# A nanobody against dihydroneopterin aldolase, one substitution at a time

A phenylalanine sits in a loop of our target, an archaeal dihydroneopterin aldolase, with a lysine beside it and a tyrosine close by. Neighboring strands and helices complete the site.

Target sequence: MDIEDRYFKNISSRERVIFEGAITMGALFHQFVGTPVNSENAETLEKSIKEAMELQPCIEEVEVKIDRKMLEEAKSKFNYVSLNGDMLDIRVVSKYADKKAVLRMEYIEELKYPLMYVEDINE

Starting nanobody sequence: EVQLVESGGGVVQPGGSLRLSCAASGFTFSSSNMSWVRQAPGKGPEWVSSIYAVAGLTLYADSVKGRFTISRDNSKNTLYLQMNSLRPEDTALYYCARDEDIEEVLEEVDGGLHSSQGTLVTVSS

A model of the two together, with the target as the first chain:
Amino acid sequence: MDIEDRYFKNISSRERVIFEGAITMGALFHQFVGTPVNSENAETLEKSIKEAMELQPCIEEVEVKIDRKMLEEAKSKFNYVSLNGDMLDIRVVSKYADKKAVLRMEYIEELKYPLMYVEDINE
Amino acid sequence: EVQLVESGGGVVQPGGSLRLSCAASGFTFSSSNMSWVRQAPGKGPEWVSSIYAVAGLTLYADSVKGRFTISRDNSKNTLYLQMNSLRPEDTALYYCARDEDIEEVLEEVDGGLHSSQGTLVTVSS
């Protein structure tokens, strides 16, 4: 019995690529929230998040930016803060079969909170 | 009650090695992201390294990368820091923390109010 036939026959490749991108973004985001961050380690953390997320099934490309202005504004006497979603700008490209989806996480000023959403799907 | 007890510090010559331990109780250690921080005499606290509960992903401050190795043993509820090629600038009190508590720990250590004693590492010739 093919695993695809047993567990995924009721969804399309389009639905599958969205599912894999979304669960990867949510799961890995929770791994990194709370990490001590400052201007010295931000680039290393961006690279580590990218590498960890790109190891996941169906993930083709990840780009991560930590907002340096928010880091400096949040910093006080310790030069460290806990990473939170407001500081993250993430782009994930997932691929399954001939389908690709682009998922984003970014702080939306109008909403005053970080939004995760599907930006684009390649048919 | 959450308890973290650091140990393994001591006096060592430059180039030497030490292994720090952090015994954890009062929370689910195996699902917690953990960090080491340190405070050198007369300086503010500094993040050293982190280890994640999932997949054992590790991160290091540039000042210790390649010399320090963070690890964990979930069966013993213990966090470790292997410190090799020690330098005088590594002299500090070392503390472990859950990542969710790290900002509070940094404040308390900086203010001299932290309940943990930490473990003292002195690198001196």

Every structure and outcome here comes from computation, not from experiment. Numbering is sequential along each chain and follows no antibody scheme. Each round makes one substitution in the working design, meaning the best binder so far.

## Round 1: D110E

Q: The binder's D110 rests against that loop phenylalanine, the target's F78. If D110E were the only difference, would binding remain the same?

A: Yes, it is predicted to stay about the same, so D110 remains. The longer glutamate forms a salt bridge with target K77, but lost packing against target F78 and N41 may offset it.

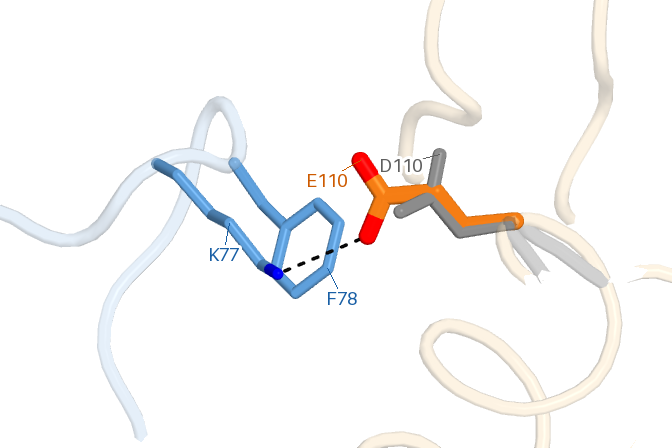
D110E near target K77 and F78, with the old binder laid onto the new pose, the old side chain gray, the new one orange and target residues blue. Throughout, dashed lines are the polar contacts of just the one model drawn; only those that persist from model to model count as bonds in the text.

## Round 2: Y52L

Q: The binder's Y52 lies against target F32 and hydrogen-bonds to target T35. Plainly, does Y52L help or harm binding?

A: It helps, by prediction, and L52 enters the working design. Leucine keeps the F32 contact without the hydrogen bond, suggesting that a compact hydrophobic fit matters more here.

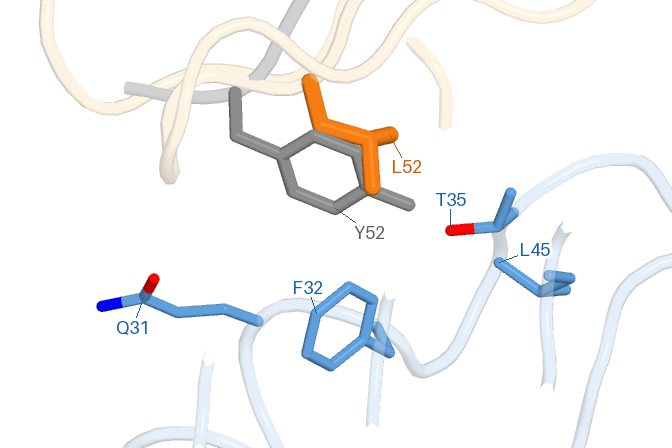
Y52L among target Q31, F32, T35 and L45.

## Round 3: L57Y

Q: The binder's L57 touches S48 in a target helix. Is there any binding penalty from L57Y?

A: None is predicted, and no bonus either, so L57 stays. Tyrosine spreads across target S48, E51 and A52 and hydrogen-bonds to E51, yet the wider footprint brings no evident benefit.

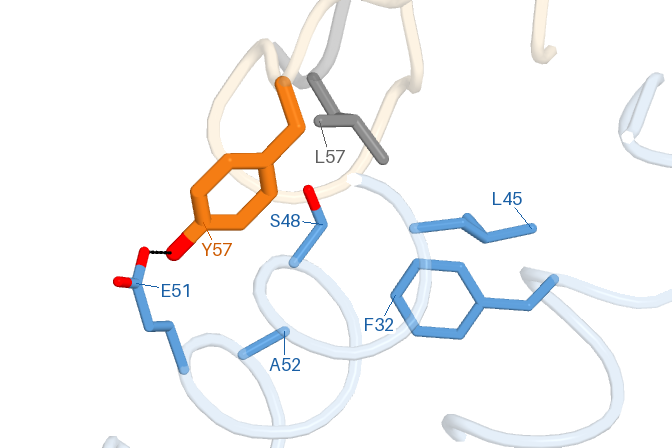
L57Y with target F32, L45, S48, E51 and A52.

## Round 4: D110R

Q: In the working design's model, D110 forms a salt bridge with target K77. With D110R as the sole change, would binding hold steady?

A: Yes, predicted binding barely moves, and D110 is kept. Arginine puts a positive charge near the lysine, so the salt bridge probably contributes little.

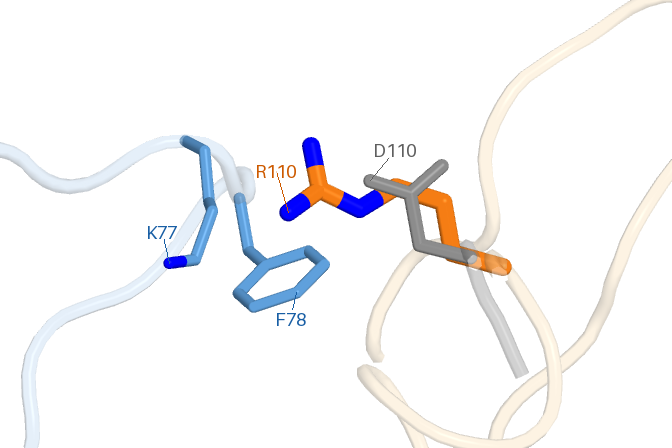
D110R beside target K77 and F78.

## Round 5: L59E

Q: The binder's L59 only grazes target T35, P36, N41, T44 and L45. Does L59E help or harm?

A: It harms predicted binding, so L59 stays. Glutamate contacts target L45 and hydrogen-bonds to its backbone, but partly burying a charge beside nonpolar residues likely costs more than that bond returns.

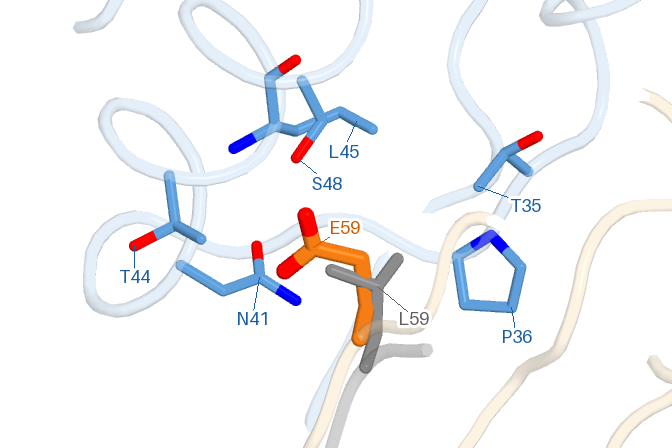
L59E among target T35, P36, N41, T44, L45 and S48.

## Round 6: E107V

Q: The binder's E107 makes a salt bridge with target K77 and leans on target F78. Any penalty from E107V?

A: The prediction shows neither penalty nor bonus, and E107 remains. Valine makes no lasting target contact, which suggests that the glutamate's interactions are dispensable.

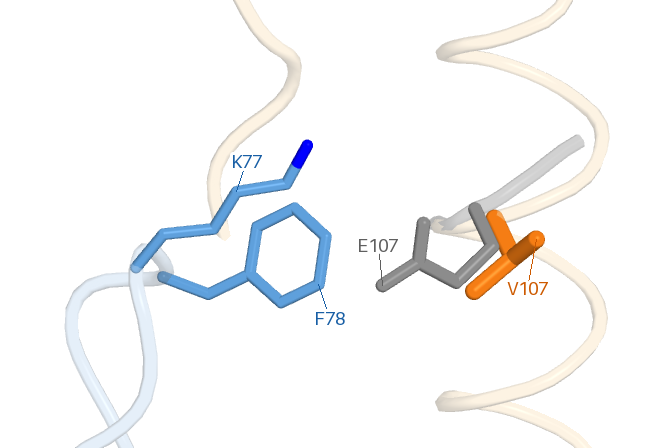
E107V near target K77 and F78.

## Round 7: S35W

Q: The binder's S35 just brushes target P36. If S35W were the only difference, would binding stay level?

A: Yes, it is expected to, and S35 stays. Tryptophan meets target P36 and Y80, but binder P45 loses target F78 and binder I102 loses target Y80. The gains and losses may cancel.

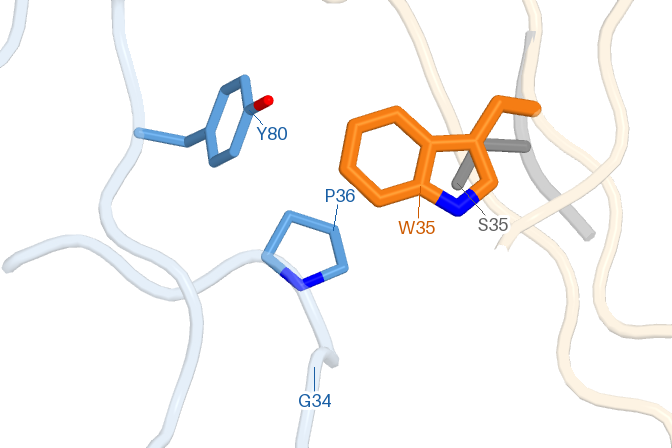
S35W with target G34, P36 and Y80.

## Round 8: L57I

Q: The binder's L57 sits against target S48. Is L57I a help or a harm?

A: A help, as modelled, and I57 is carried forward. Isoleucine keeps S48 and adds target F32, while binder L59 settles against target L45. Branching nearer the backbone may fit this helical surface more snugly.

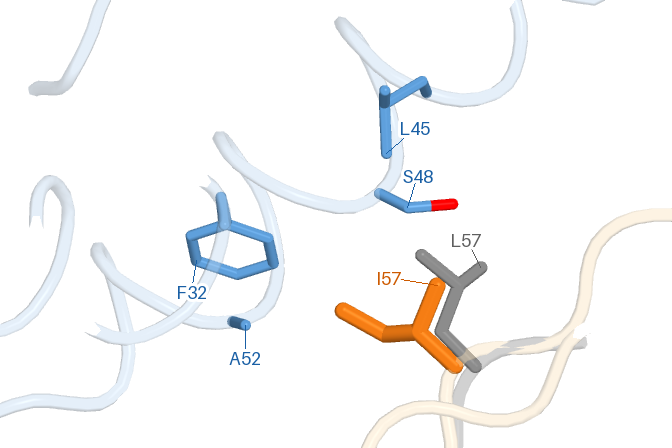
L57I among target F32, L45, S48 and A52.

## Round 9: L52S

Q: The binder's L52 nestles against target F32 and T35. Does L52S carry a penalty?

A: Yes, a predicted penalty, so L52 stays. Serine touches target P36 instead, and the pose shifts. Binder N33 moves its hydrogen bond from the backbone of target Q31 to that of G34, and binder W47 trades target P36 for F78. Serine seems too small and polar to hold the original arrangement.

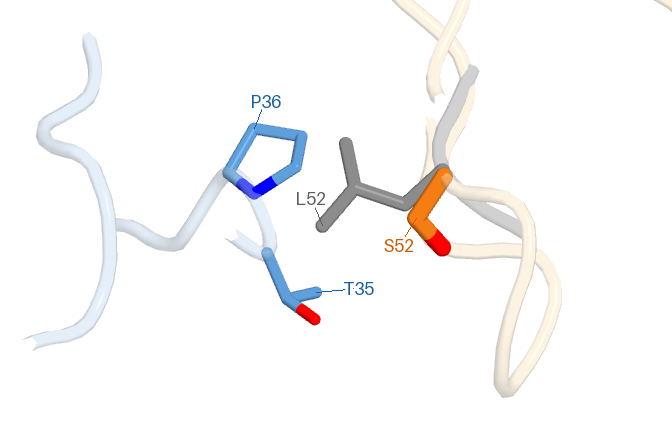
L52S near target T35 and P36, with the old binder laid onto the new pose.

## Round 10: V54L

Q: The binder's V54 contacts target Q31 and F32. Would V54L alone leave binding unchanged?

A: Yes, computed binding is much the same, and V54 remains. Leucine keeps those contacts and also reaches target A52, so valine apparently covers what matters already.

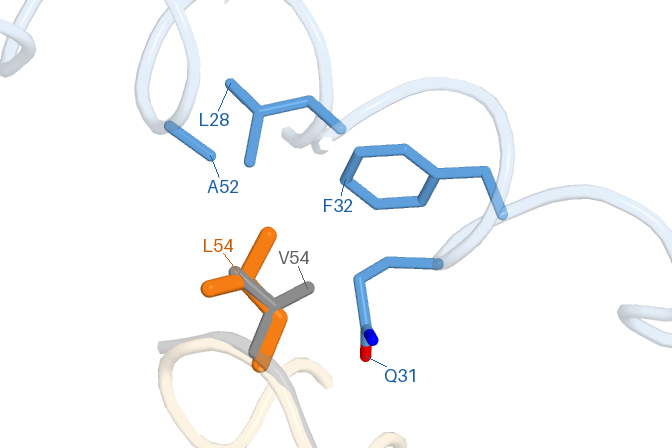
V54L with target L28, Q31, F32 and A52.

## Round 11: L52Q

Q: Return to the binder's L52, seated on target F32 and T35. Does L52Q help or harm?

A: It harms predicted binding greatly, and L52 is kept. Glutamine retains T35 and hydrogen-bonds to the backbone of target P36, but it loses F32, and the pose shifts as it does with serine. Since glutamine is roughly leucine's size, polarity is the likelier problem.

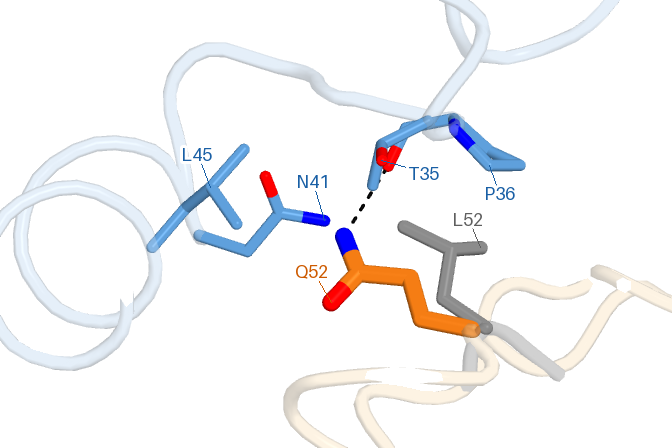
L52Q near target T35, P36, N41 and L45, with the old binder laid onto the new pose.

## Round 12: E107Q

Q: The binder's E107 still pairs with target K77 and touches target F78. Any cost to E107Q?

A: None is predicted, nor any gain, so E107 stays. Glutamine finds no consistent partner on the target. As with valine, the charge appears unnecessary.

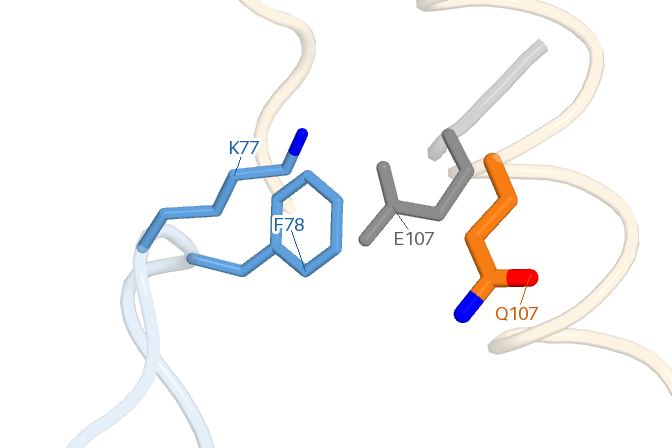
E107Q beside target K77 and F78.

## Round 13: L106P

Q: The binder's L106 lies against the target's loop aromatics, F78 and Y80. If L106P were the only change, would binding remain the same?

A: No, it is predicted to decrease, and L106 stays. Proline keeps no stable hold on the target, binder E107 loses F78, and binder D110 loses its salt bridge with target K77. Besides removing packing, proline may distort the local backbone.

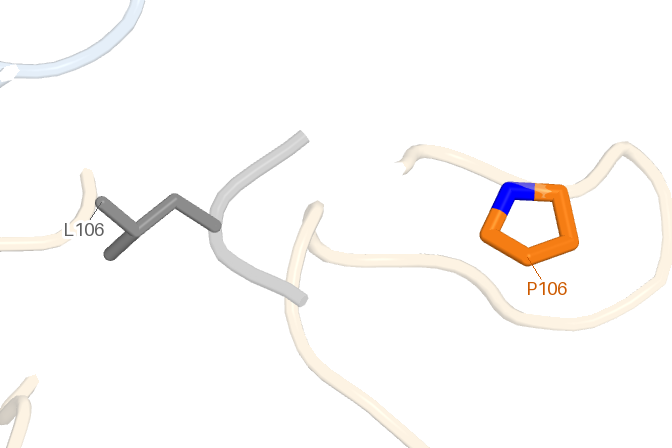
L106P with the old binder laid onto the new pose and no target residue close enough to draw.

## Round 14: L106V

Q: Start again from binder L106 on target F78 and Y80. Plainly, does L106V help or harm?

A: It helps in the prediction, and V106 joins the working design. Valine keeps both aromatic contacts, and binder E103 now touches and hydrogen-bonds to target S82, although binder E107 loses its salt bridge. The shorter side chain may let this stretch sit closer to the target.

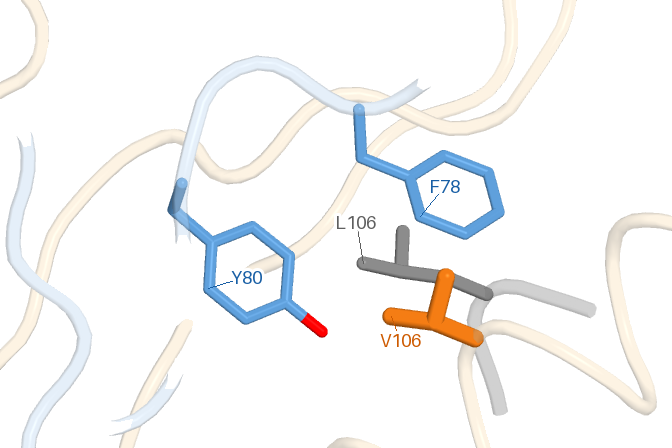
L106V with target F78 and Y80.

## Round 15: V106Y

Q: The binder's V106 contacts target F78 and Y80. Is there a penalty from V106Y?

A: Yes, a large predicted penalty, so V106 remains. Tyrosine touches both rings and hydrogen-bonds to target N79, while binder E103 loses its packing against target S82. These contacts hardly explain so large a drop, though the bulky ring may crowd the interface.

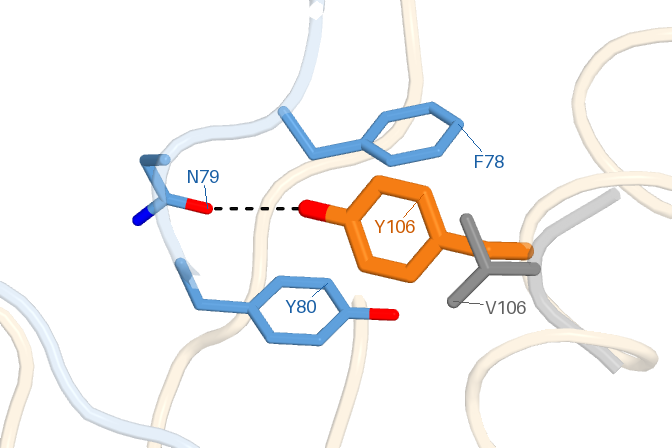
V106Y with target F78, N79 and Y80.

## Round 16: L59E

Q: With I57 and V106 in place, the binder's L59 still only skims target T35, P36, N41, T44 and L45. Would L59E leave binding the same in this setting?

A: No, modelled binding decreases, and L59 stays. Glutamate lies against target L45, this time without the hydrogen bond. The repeated loss suggests that this spot disfavors a negative charge.

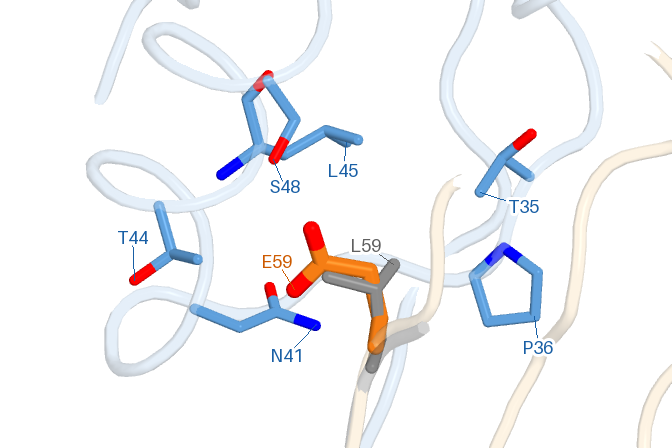
L59E near target T35, P36, N41, T44, L45 and S48.

## Round 17: A53S

Q: The binder's A53 has no regular contact with the target. Does A53S help or harm?

A: Neither, really, as far as the prediction goes, and A53 stays. Serine also makes no lasting contact, so its hydroxyl probably has little to act on.

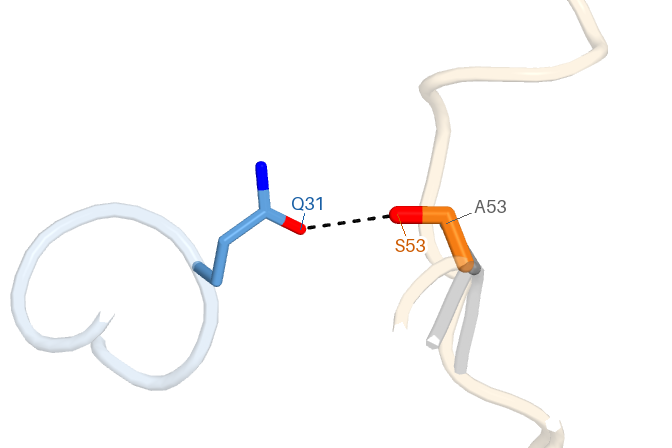
A53S near target Q31.

## Round 18: I57S

Q: The binder's I57 rests on target F32 and S48. Any binding penalty from I57S?

A: Yes, a penalty is predicted, so I57 is kept. Serine hydrogen-bonds to S48 but gives up F32, and binder E103 and E107 lose packing elsewhere. A small polar group seems a poor replacement for hydrophobic coverage.

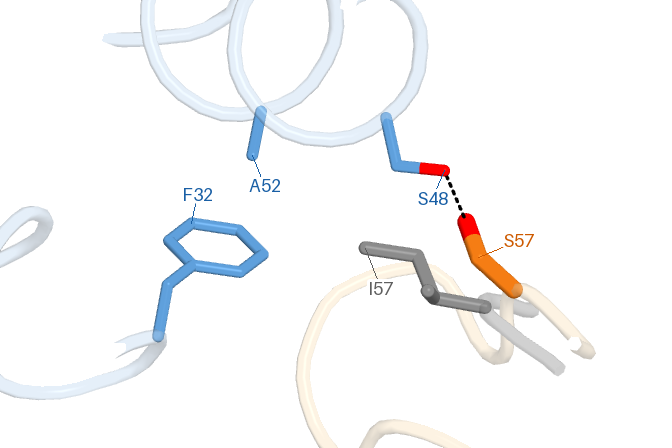
I57S with target F32, S48 and A52.

## What this target wants from a binder

The best design carries Y52L/L57I/L106V and is predicted to bind far better than the start, though its interface is modelled with only moderate confidence.

Final sequence: EVQLVESGGGVVQPGGSLRLSCAASGFTFSSSNMSWVRQAPGKGPEWVSSILAVAGITLYADSVKGRFTISRDNSKNTLYLQMNSLRPEDTALYYCARDEDIEEVVEEVDGGLHSSQGTLVTVSS

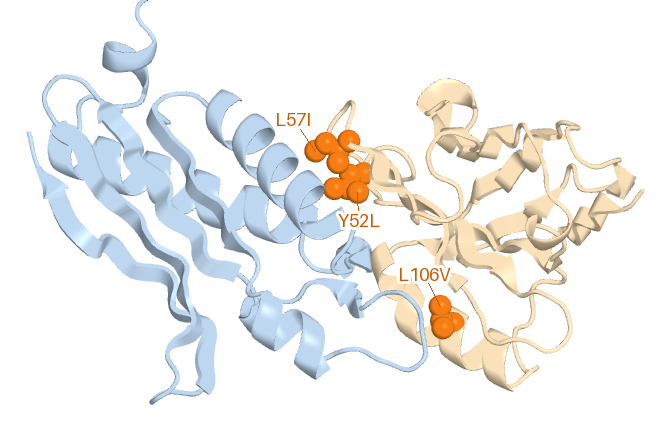
The whole final complex, with the target pale blue, the binder pale orange and the side chains that differ from the start as orange spheres.

The predictions favor compact hydrophobic side chains on two target patches. Around target F32, they prefer leucine at binder position 52 and isoleucine at 57, with valine or leucine at 54. Against target F78 and Y80, they prefer valine at binder position 106, followed by leucine.

In the final model, binder P45, W47 and I102 add packing against that aromatic loop, while binder N33 hydrogen-bonds to the backbone of target Q31 and binder E103 to target S82. These positions are never varied, so their importance is untested. The charges at binder positions 107 and 110, near target K77, each appear dispensable when changed alone.

On the binder, the predictions disfavor serine or glutamine at 52, serine at 57, glutamate at 59, and proline or tyrosine at 106. Several of those side chains gain a hydrogen bond and still fare worse, so the predictions favor getting the nonpolar fit in place before adding polar contacts.